The target was the ribosome-associated translation inhibitor RaiA from Spirochaetia.

Target sequence: MNIEIRGVHHEVGEKEKDLINKKLGRLSFAEDGIVDLHFIIMKEKSGFKVESTVHFRWGHQFFLHADDHDVTKAIDLLFDKLEVAITKEKEKIKEHKGGVSPDKV

Starting nanobody, numbered sequentially along the chain: QVQLQESGGGLVQPGGSLRLSCAASGTISDISFLGWYRQAPGKERELVASIYEGDETGYAESVEGRFTISRDNVKNTLYLQMNSLKPEDTAMYYCRDIDTNSWGQGTQVTVSS

Backbone model:
């Protein structure tokens, strides 16, 4: 899994990198399925926007974002979303590989 | 800014059932990250159940098979059906719209004989 962290109108500090790296542990269950995990931390006039793009080795990708005036809270919120979304994506693809029904609704 | 209000909590005996509701005052898009969280006395708030795009559901291990999350997108209402309740399920239950980082005020669930 390749990790990239970039800033836009913002120099990404060591605290922010450390926070993201610590929170990657919440995604360790999907490490074998993720090829690329990219983060953008964007300074805006009244806060921060953090974005993430996730590329799976089976070809699927998605994009998430979160906003807060506090960069730490924006990162926390983004990881809450990532955990939910990645769990659902892995389950769908695992079911597809096993010849199981793709719809569990 | 979505406002959320939980209801349906109460006192129930072990093995009982409750259904929690979470009404939203604003518009919830079809692409909402919704969840139920709980906080027991002296513990951290934990995710119990989630629902997300395409009605995909997820559950904590401690409640899987006993709790069911669902939503009505027309009414902008999130539900948690809780069956086979245990004393360990005693907590303040909160609904959350993760997209807007909005929390309800909570509803107390107490499971005691």
């Amino acid at each position: 899994m390749n990790i990239e962290i970039r800033g836009v109108h913002h120099e990404v500090g060591e605290k922010e990198k450390d926070l993201i790296n610590k929170k990657l542990g919440r995604l360790s269950f999907a490490e074998d399925g993720i090829v690329d995990l990219h983060f953008i931390i964007m300074k805006e006039k009244s806060g921060f926007k953090v974005e993430s793009t996730v590329h799976f080795r089976w070809g699927h990708q998605f994009f998430l974002h979160a906003d807060d005036h506090d960069v730490t809270k924006a990162i926390d919120l983004l990881f809450d979303k990532l955990e939910v979304a990645i769990t659902k994506e892995k389950e769908k693809i695992k079911e597809h590989k096993g010849g199981v029904s793709p719809d569990k609704v | 800014q979505v406002q959320l209000q939980e209801s349906g909590g109460g006192l129930v005996q072990p093995g009982g059932s409750l259904r929690l509701s979470c009404a939203a005052s604003g518009t919830i898009s079809d692409i909402s990250f919704l969840g139920w969280y709980r906080q027991a006395p002296g513990k951290e708030r934990e995710l119990v159940a989630s629902i997300y795009e395409g009605d995909e559901t997820g559950y904590a291990e401690s409640v899987e098979g006993r709790f069911t999350i669902s939503r009505d997108n027309v009414k902008n209402t999130l539900y948690l059906q809780m069956n086979s309740l245990k004393p360990e399920d005693t907590a303040m239950y909160y609904c959350r719209d993760i997209d807007t980082n909005s929390w309800g005020q909570g509803t107390q669930v107490t499971v005691s004989s």

All structures and binding outcomes below were computed, with no experimental measurements behind them.

## Mutant 1

The first mutant carried Y52M+G58Y+I98W. In the starting nanobody, the initial reference, Y52 lay against target V84, A85 and K88, G58 grazed target K88, and I98 rested on target K81. Predicted binding was diminished by these changes. No reliable complex was modelled, so the loss could not be traced to any particular contact.

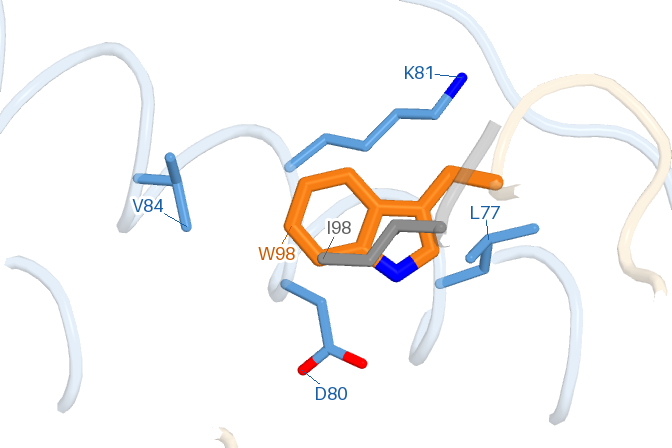
I98W is shown with the old side chain in gray, the new one in orange and target L77, D80, K81 and V84 in blue. These views use one predicted model apiece and draw its polar contacts as dashes; only those that persist from model to model count as bonds in the text.

## Mutant 2

F33L+Y52N+G58K altered binder positions 52 and 58 again, along with F33, whose ring met target L64, K81 and V84. With these changes in place, predicted binding was weaker than for the reference. The binding geometry was uncertain, but removing both aromatic rings may have left too little surface to cover the target's nonpolar patch.

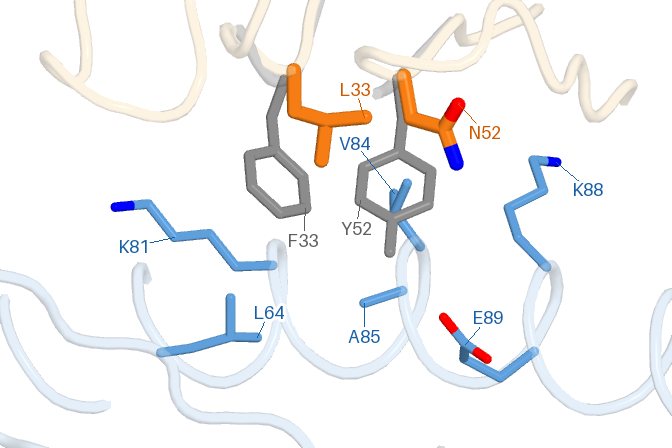
F33L and Y52N are overlaid on the reference pose beside target L64, K81, V84, A85 and K88.

## Mutant 3

F33M+S50L+T57R replaced the same F33 ring, the small S50 that sat against target V84, and T57, which brushed target K88. The calculation suggested poorer binding. It gave no dependable pose, though leucine may have been too large for the space serine occupied.

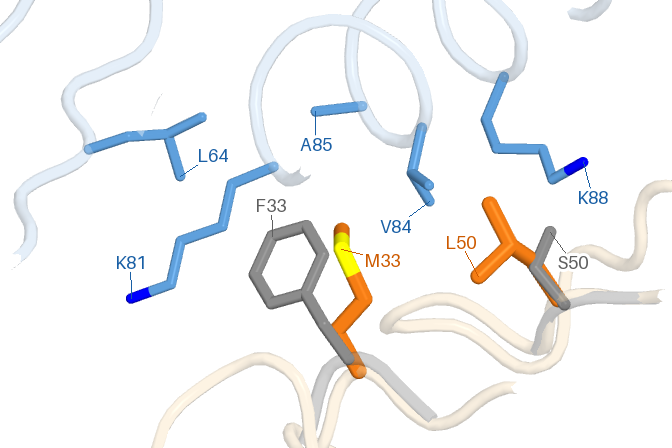
F33M and S50L are overlaid on the reference pose near target L64, K81, V84, A85 and K88.

## Mutant 4

The binder was next modified through F33Y+S50L+G58Q, at two residues touching target V84 and one skimming target K88. Its predicted affinity fell, and it could not be placed with confidence. S50L was shared with the previous mutant, which fitted the idea of crowding without proving it.

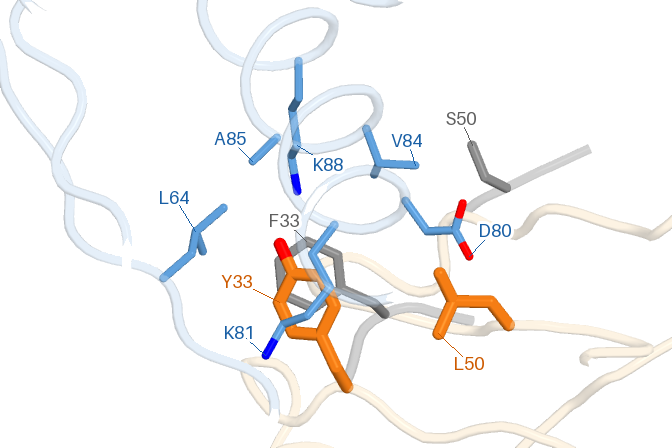
F33Y and S50L appear with target L64, D80, K81, V84, A85 and K88.

## Mutant 5

S50G+Y52T+R96S shortened two side chains next to target V84, as well as R96, which formed a salt bridge with target D80. Against the reference, this mutant ranked lower for predicted binding. No clear pose emerged. Giving up a ring and a charge pair together was a plausible cost, but the three effects could not be separated.

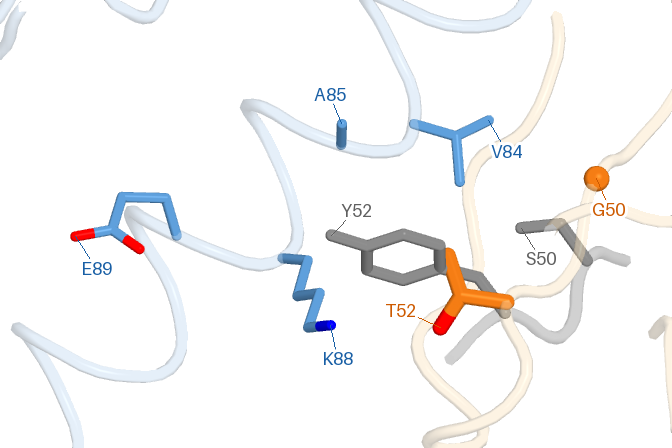
Y52T and S50G are shown beside target V84, A85, K88 and E89.

## Mutant 6

F33G+Y52W+E56Y changed both binder rings around target V84, together with E56, which leaned on target K88. The combination was predicted to destabilize the complex. Its contacts were unresolved, although a larger ring at 52 seemed unlikely to make up for an entire side chain missing at 33.

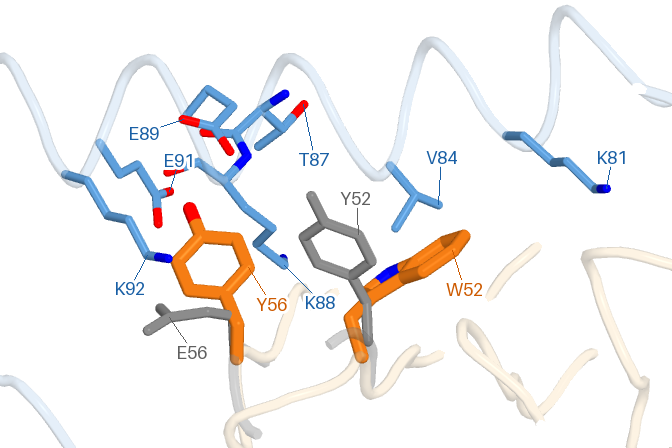
Y52W and E56Y are overlaid on the reference pose among target residues including V84, K88, E91 and K92.

## Mutant 7

Here S50Y+Y52V+N101Q was examined. Binder S50 and Y52 both contacted target V84, while N101 only just reached target L77. Predicted binding was reduced, with no trustworthy arrangement of the two proteins. Moving the bulk from position 52 to position 50 may have spoiled the fit against the target helix.

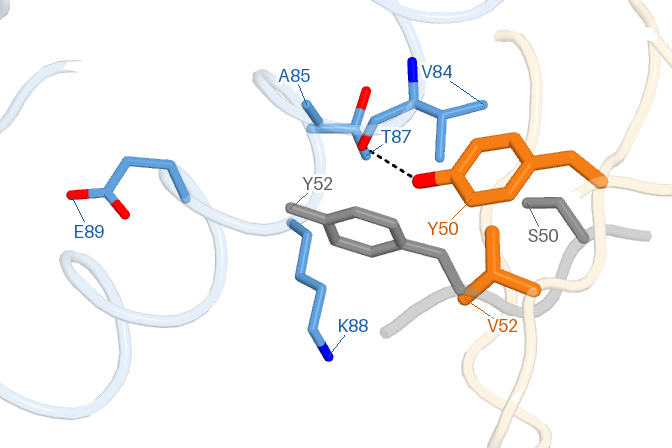
S50Y and Y52V appear with target V84, A85, T87, K88 and E89.

## Mutant 8

F33W+Y59H+N101G changed the ring on target L64, K81 and V84, a tyrosine with no lasting target contact, and the asparagine near target L77. With these in place, predicted binding was stronger than for the reference, and this mutant took over that role.

W33 kept the old ring's partners, and G101 remained marginal. H59 made hydrogen bonds to target E91, one involving backbone. Elsewhere, binder E61 paired with target K94, binder E64 met target E91, and binder T100 made a backbone hydrogen bond to target K73, although Y52 lost target A85. The wider polar interface probably helped, but no single change could be credited.

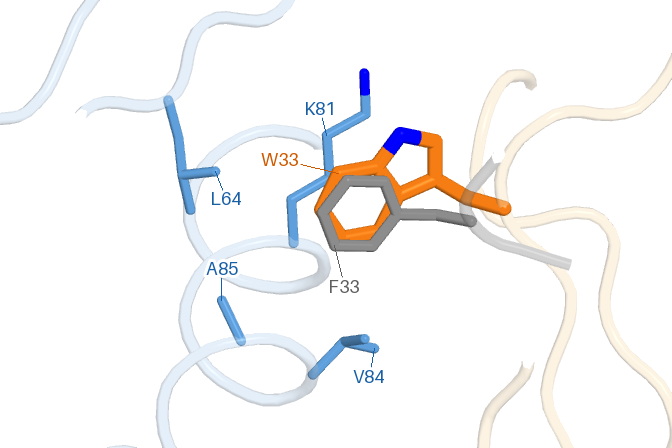
F33W is shown against target L64, K81, V84 and A85.

## Mutant 9

D99T alone removed the binder carboxylate that formed a salt bridge with target K81. Modelling suggested far poorer binding and produced no convincing pose. Threonine can form hydrogen bonds but cannot balance a lysine's charge, so this pair was probably an important anchor.

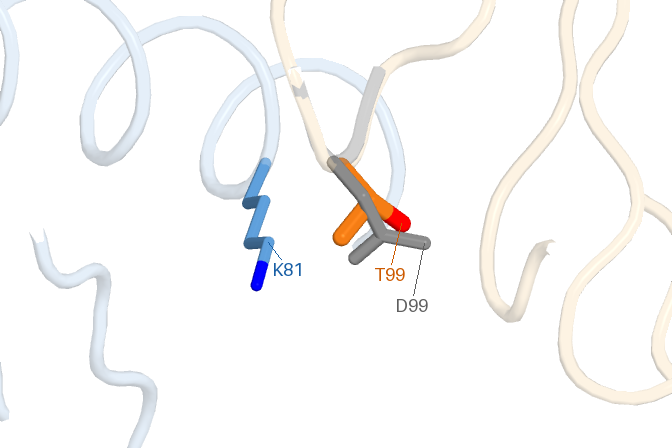
D99T is overlaid on the reference pose next to target K81.

## Mutant 10

Through S50G, the binder lost the small polar side chain that lay against target V84. Its predicted affinity rose sharply, and the mutant became the reference.

G50 itself scarcely reached V84, but binder W33 and Y52 both gained contact with target A85, and I98 settled against target K81. Removing a hydroxyl from beside a nonpolar surface probably let the neighbouring side chains seat more closely. A residue could thus help by taking up less room, a benefit not apparent when the same change accompanied two others in mutant 5.

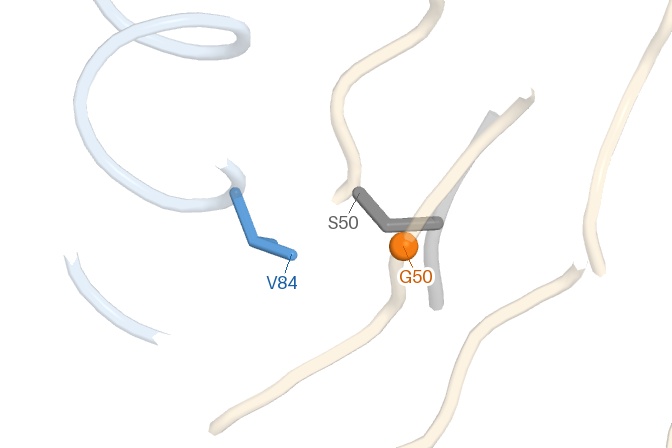
S50G is shown beside target V84.

## Mutant 11

I51V+Y52H+R96L altered a glancing contact with target V84, the ring across target V84, A85 and K88, and the salt bridge to target D80. Compared with the reference, it ranked far lower for predicted binding.

V51 stayed peripheral, H52 merely brushed target K88, and L96 hardly reached target D80. A new contact between binder L47 and target T87 apparently could not offset the lost ring packing and charge pair.

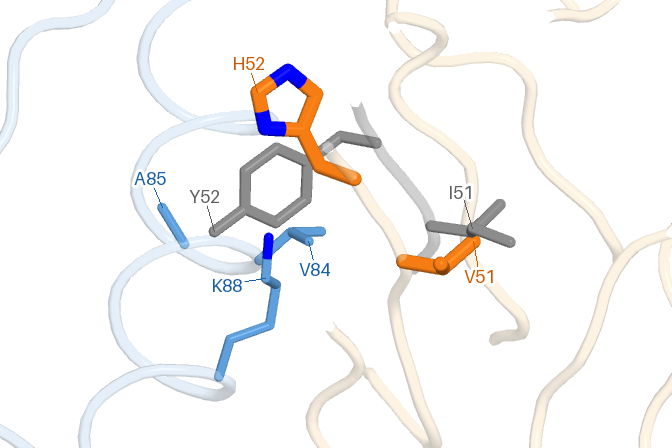
Y52H and I51V appear with target V84, A85 and K88.

## Mutant 12

R96P replaced only the binder arginine paired with target D80. It was predicted to destabilize the complex severely, and no reliable pose remained. The result supported a role for the salt bridge, although proline also restricts the backbone and might have distorted the base of CDR3.

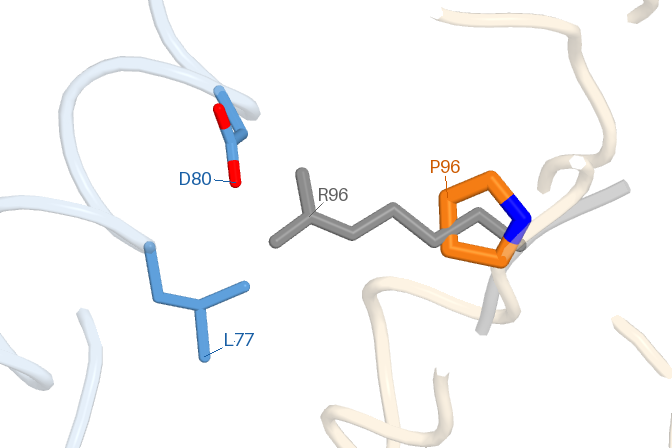
R96P is shown near target L77 and D80.

## Mutant 13

Next, I51D+E56Y+H59A was examined. In the reference, I51 grazed target V84, E56 formed a salt bridge with target K88, and H59 hydrogen-bonded to target E91. Predicted binding was greatly diminished. The new contacts could not be established, but two polar side chains had lost their pairing groups, and a charge in place of isoleucine may have disturbed the nanobody's own packing.

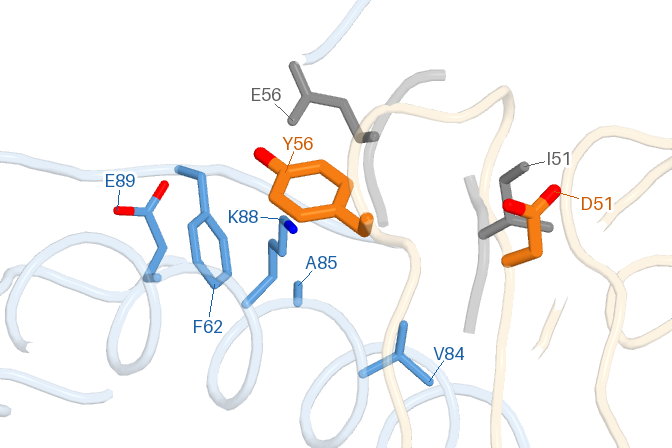
E56Y and I51D appear with target F62, V84, A85, K88 and E89.

## Mutant 14

W33F+E56S+H59Y changed the tryptophan covering target L64, K81, V84 and A85, along with the partners of target K88 and E91. With these in place, predicted binding was much weaker than for the reference, and the pose was uncertain. As in mutant 13, binder E56 and H59 were lost together, which suggested that at least one mattered.

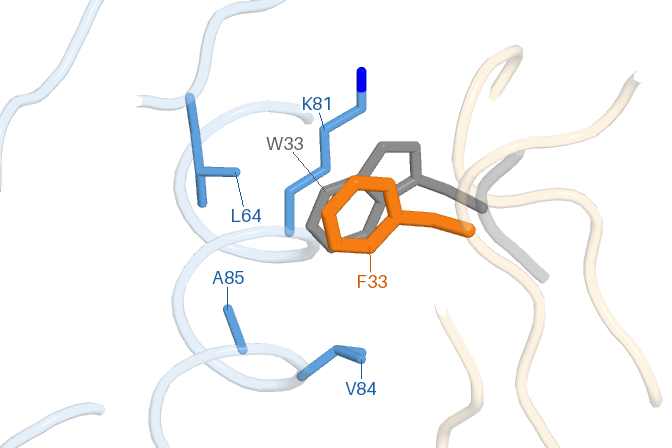
W33F is shown against target L64, K81, V84 and A85.

## Mutant 15

Y52R+T57I+G58A replaced the ring on target V84, A85 and K88 and two residues in light contact around target K88 and E91. The calculation pointed to far poorer binding.

I57 gained a backbone hydrogen bond to target K88, and A58 rested on target T87 and K88. However, R52 only skimmed target A85, binder E56 lost its salt bridge, and target E91 lost one hydrogen bond with binder H59 and its packing with binder E64. A flexible, charged arginine was probably a poor substitute for a ring on this surface.

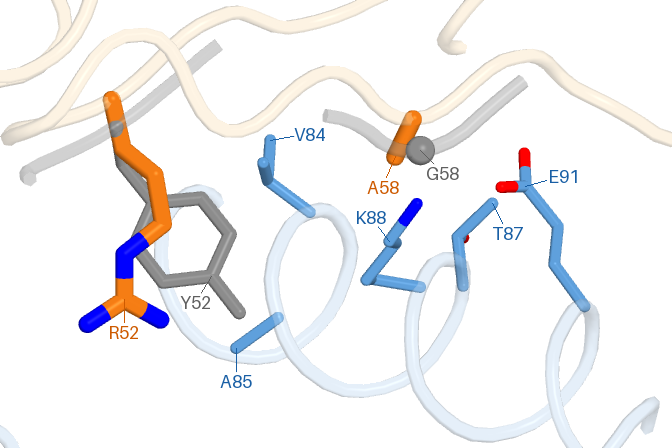
G58A and Y52R appear with target V84, A85, T87, K88 and E91.

## Mutant 16

The binder was then modified through W33F+Y52F+G58S, at the two rings sharing target V84 and A85 and the glycine lightly touching target T87, K88 and E91. Its predicted affinity rose, making it the new reference.

F33 held target L64, K81 and V84, and F52 kept all the tyrosine's partners, suggesting that the hydroxyl was dispensable. S58 hydrogen-bonded to the backbone of target V84 and fitted against T87 and K88 on that helix. Binder H59 shifted its backbone hydrogen bond from target E91 to K90 and gave up its other bond. Binder E64 exchanged an approach to the like-charged target E91 for a salt bridge with target K90. Better charge matching and the serine's contacts may both have contributed, though no change was isolated.

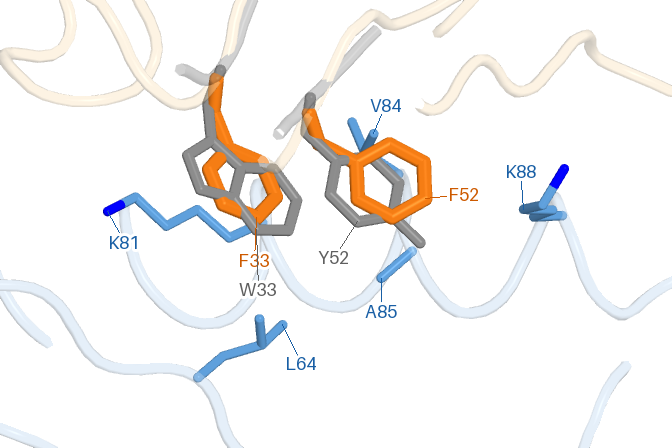
W33F and Y52F are shown with target L64, K81, V84, A85 and K88.

## Mutant 17

F33Y+E56R+S58N altered the ring on target L64, K81 and V84, the glutamate paired with target K88, and the serine bonded to the target backbone. Set against the reference, it ranked far lower for predicted binding. No dependable pose was available to explain this, but turning an attraction to K88 into a repulsion was a likely contributor.

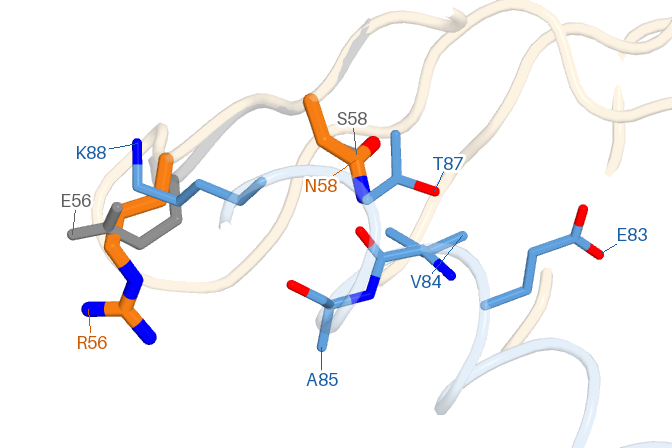
S58N and E56R are overlaid on the reference pose beside target E83, V84, A85, T87 and K88.

## Mutant 18

F33W+F52T+T100V replaced both phenylalanines on target V84 and the threonine with a backbone hydrogen bond to target K73. These changes were predicted to destabilize the complex greatly.

W33 added target A85 to its contacts, but T52 offered only a hydrogen bond to target K88, and V100 lost the bond to target K73. Binder E56 gained a salt bridge with target K92, while binder H59 and E64 moved from target K90 back to E91, bringing like charges together again. Since tryptophan at 33 had been accommodated before, the missing ring at 52 and the lost polar contacts were the likelier causes.

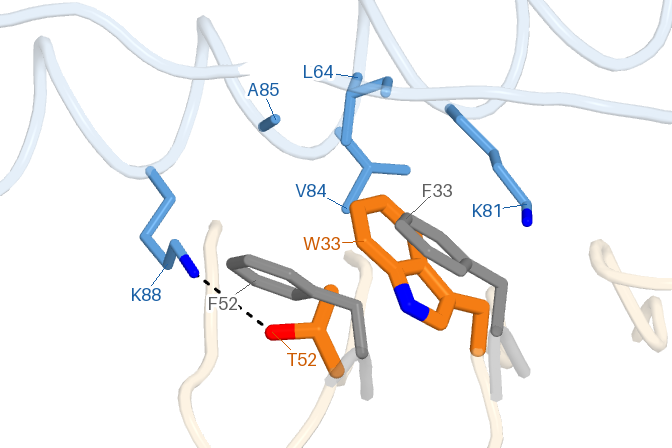
F33W and F52T appear with target L64, K81, V84, A85 and K88.

## The final design

The best design was mutant 16, whose predicted binding was far better than that of the starting nanobody and whose interface was modelled with confidence. It carried S50G+Y52F+G58S+Y59H+N101G, with position 33 back at phenylalanine.

Final sequence: QVQLQESGGGLVQPGGSLRLSCAASGTISDISFLGWYRQAPGKERELVAGIFEGDETSHAESVEGRFTISRDNVKNTLYLQMNSLKPEDTAMYYCRDIDTGSWGQGTQVTVSS

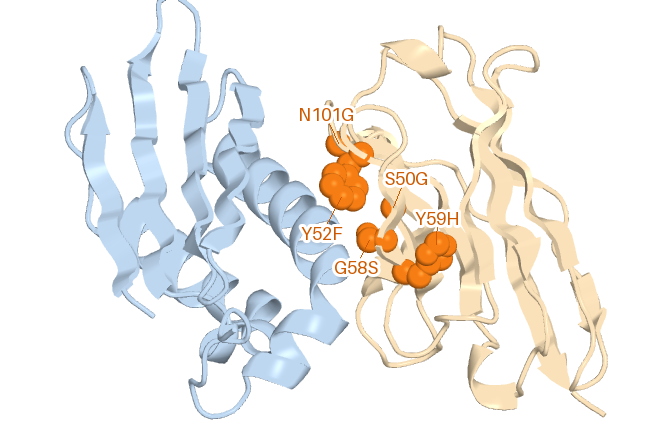
The final complex is shown with the target in pale blue, the binder in pale orange and the side chains that differ from the start as orange spheres.

The predictions favored an aromatic centre laid against the target helix, with phenylalanine or tryptophan at binder position 33 covering target L64, K81 and V84, and phenylalanine or tyrosine at 52 covering target V84, A85 and K88. Beside these rings they favored small residues: glycine at 50 to leave room, and serine at 58 to reach the target backbone. Binder L47 and I98 extended the nonpolar packing.

Around that centre, they favored complementary charges, pairing binder R96 with target D80, and binder D99, E56, E64 and E61 with target K81, K88, K90 and K94, respectively. Backbone hydrogen bonds joined binder H59 to target K90 and binder T100 to target K73. The clearest things to avoid were the losses of D99 and R96, each costly as a single change. Less directly, the combined changes argued against nonaromatic residues at 33 or 52, bulk at 50, and loss of the negative charge at 56.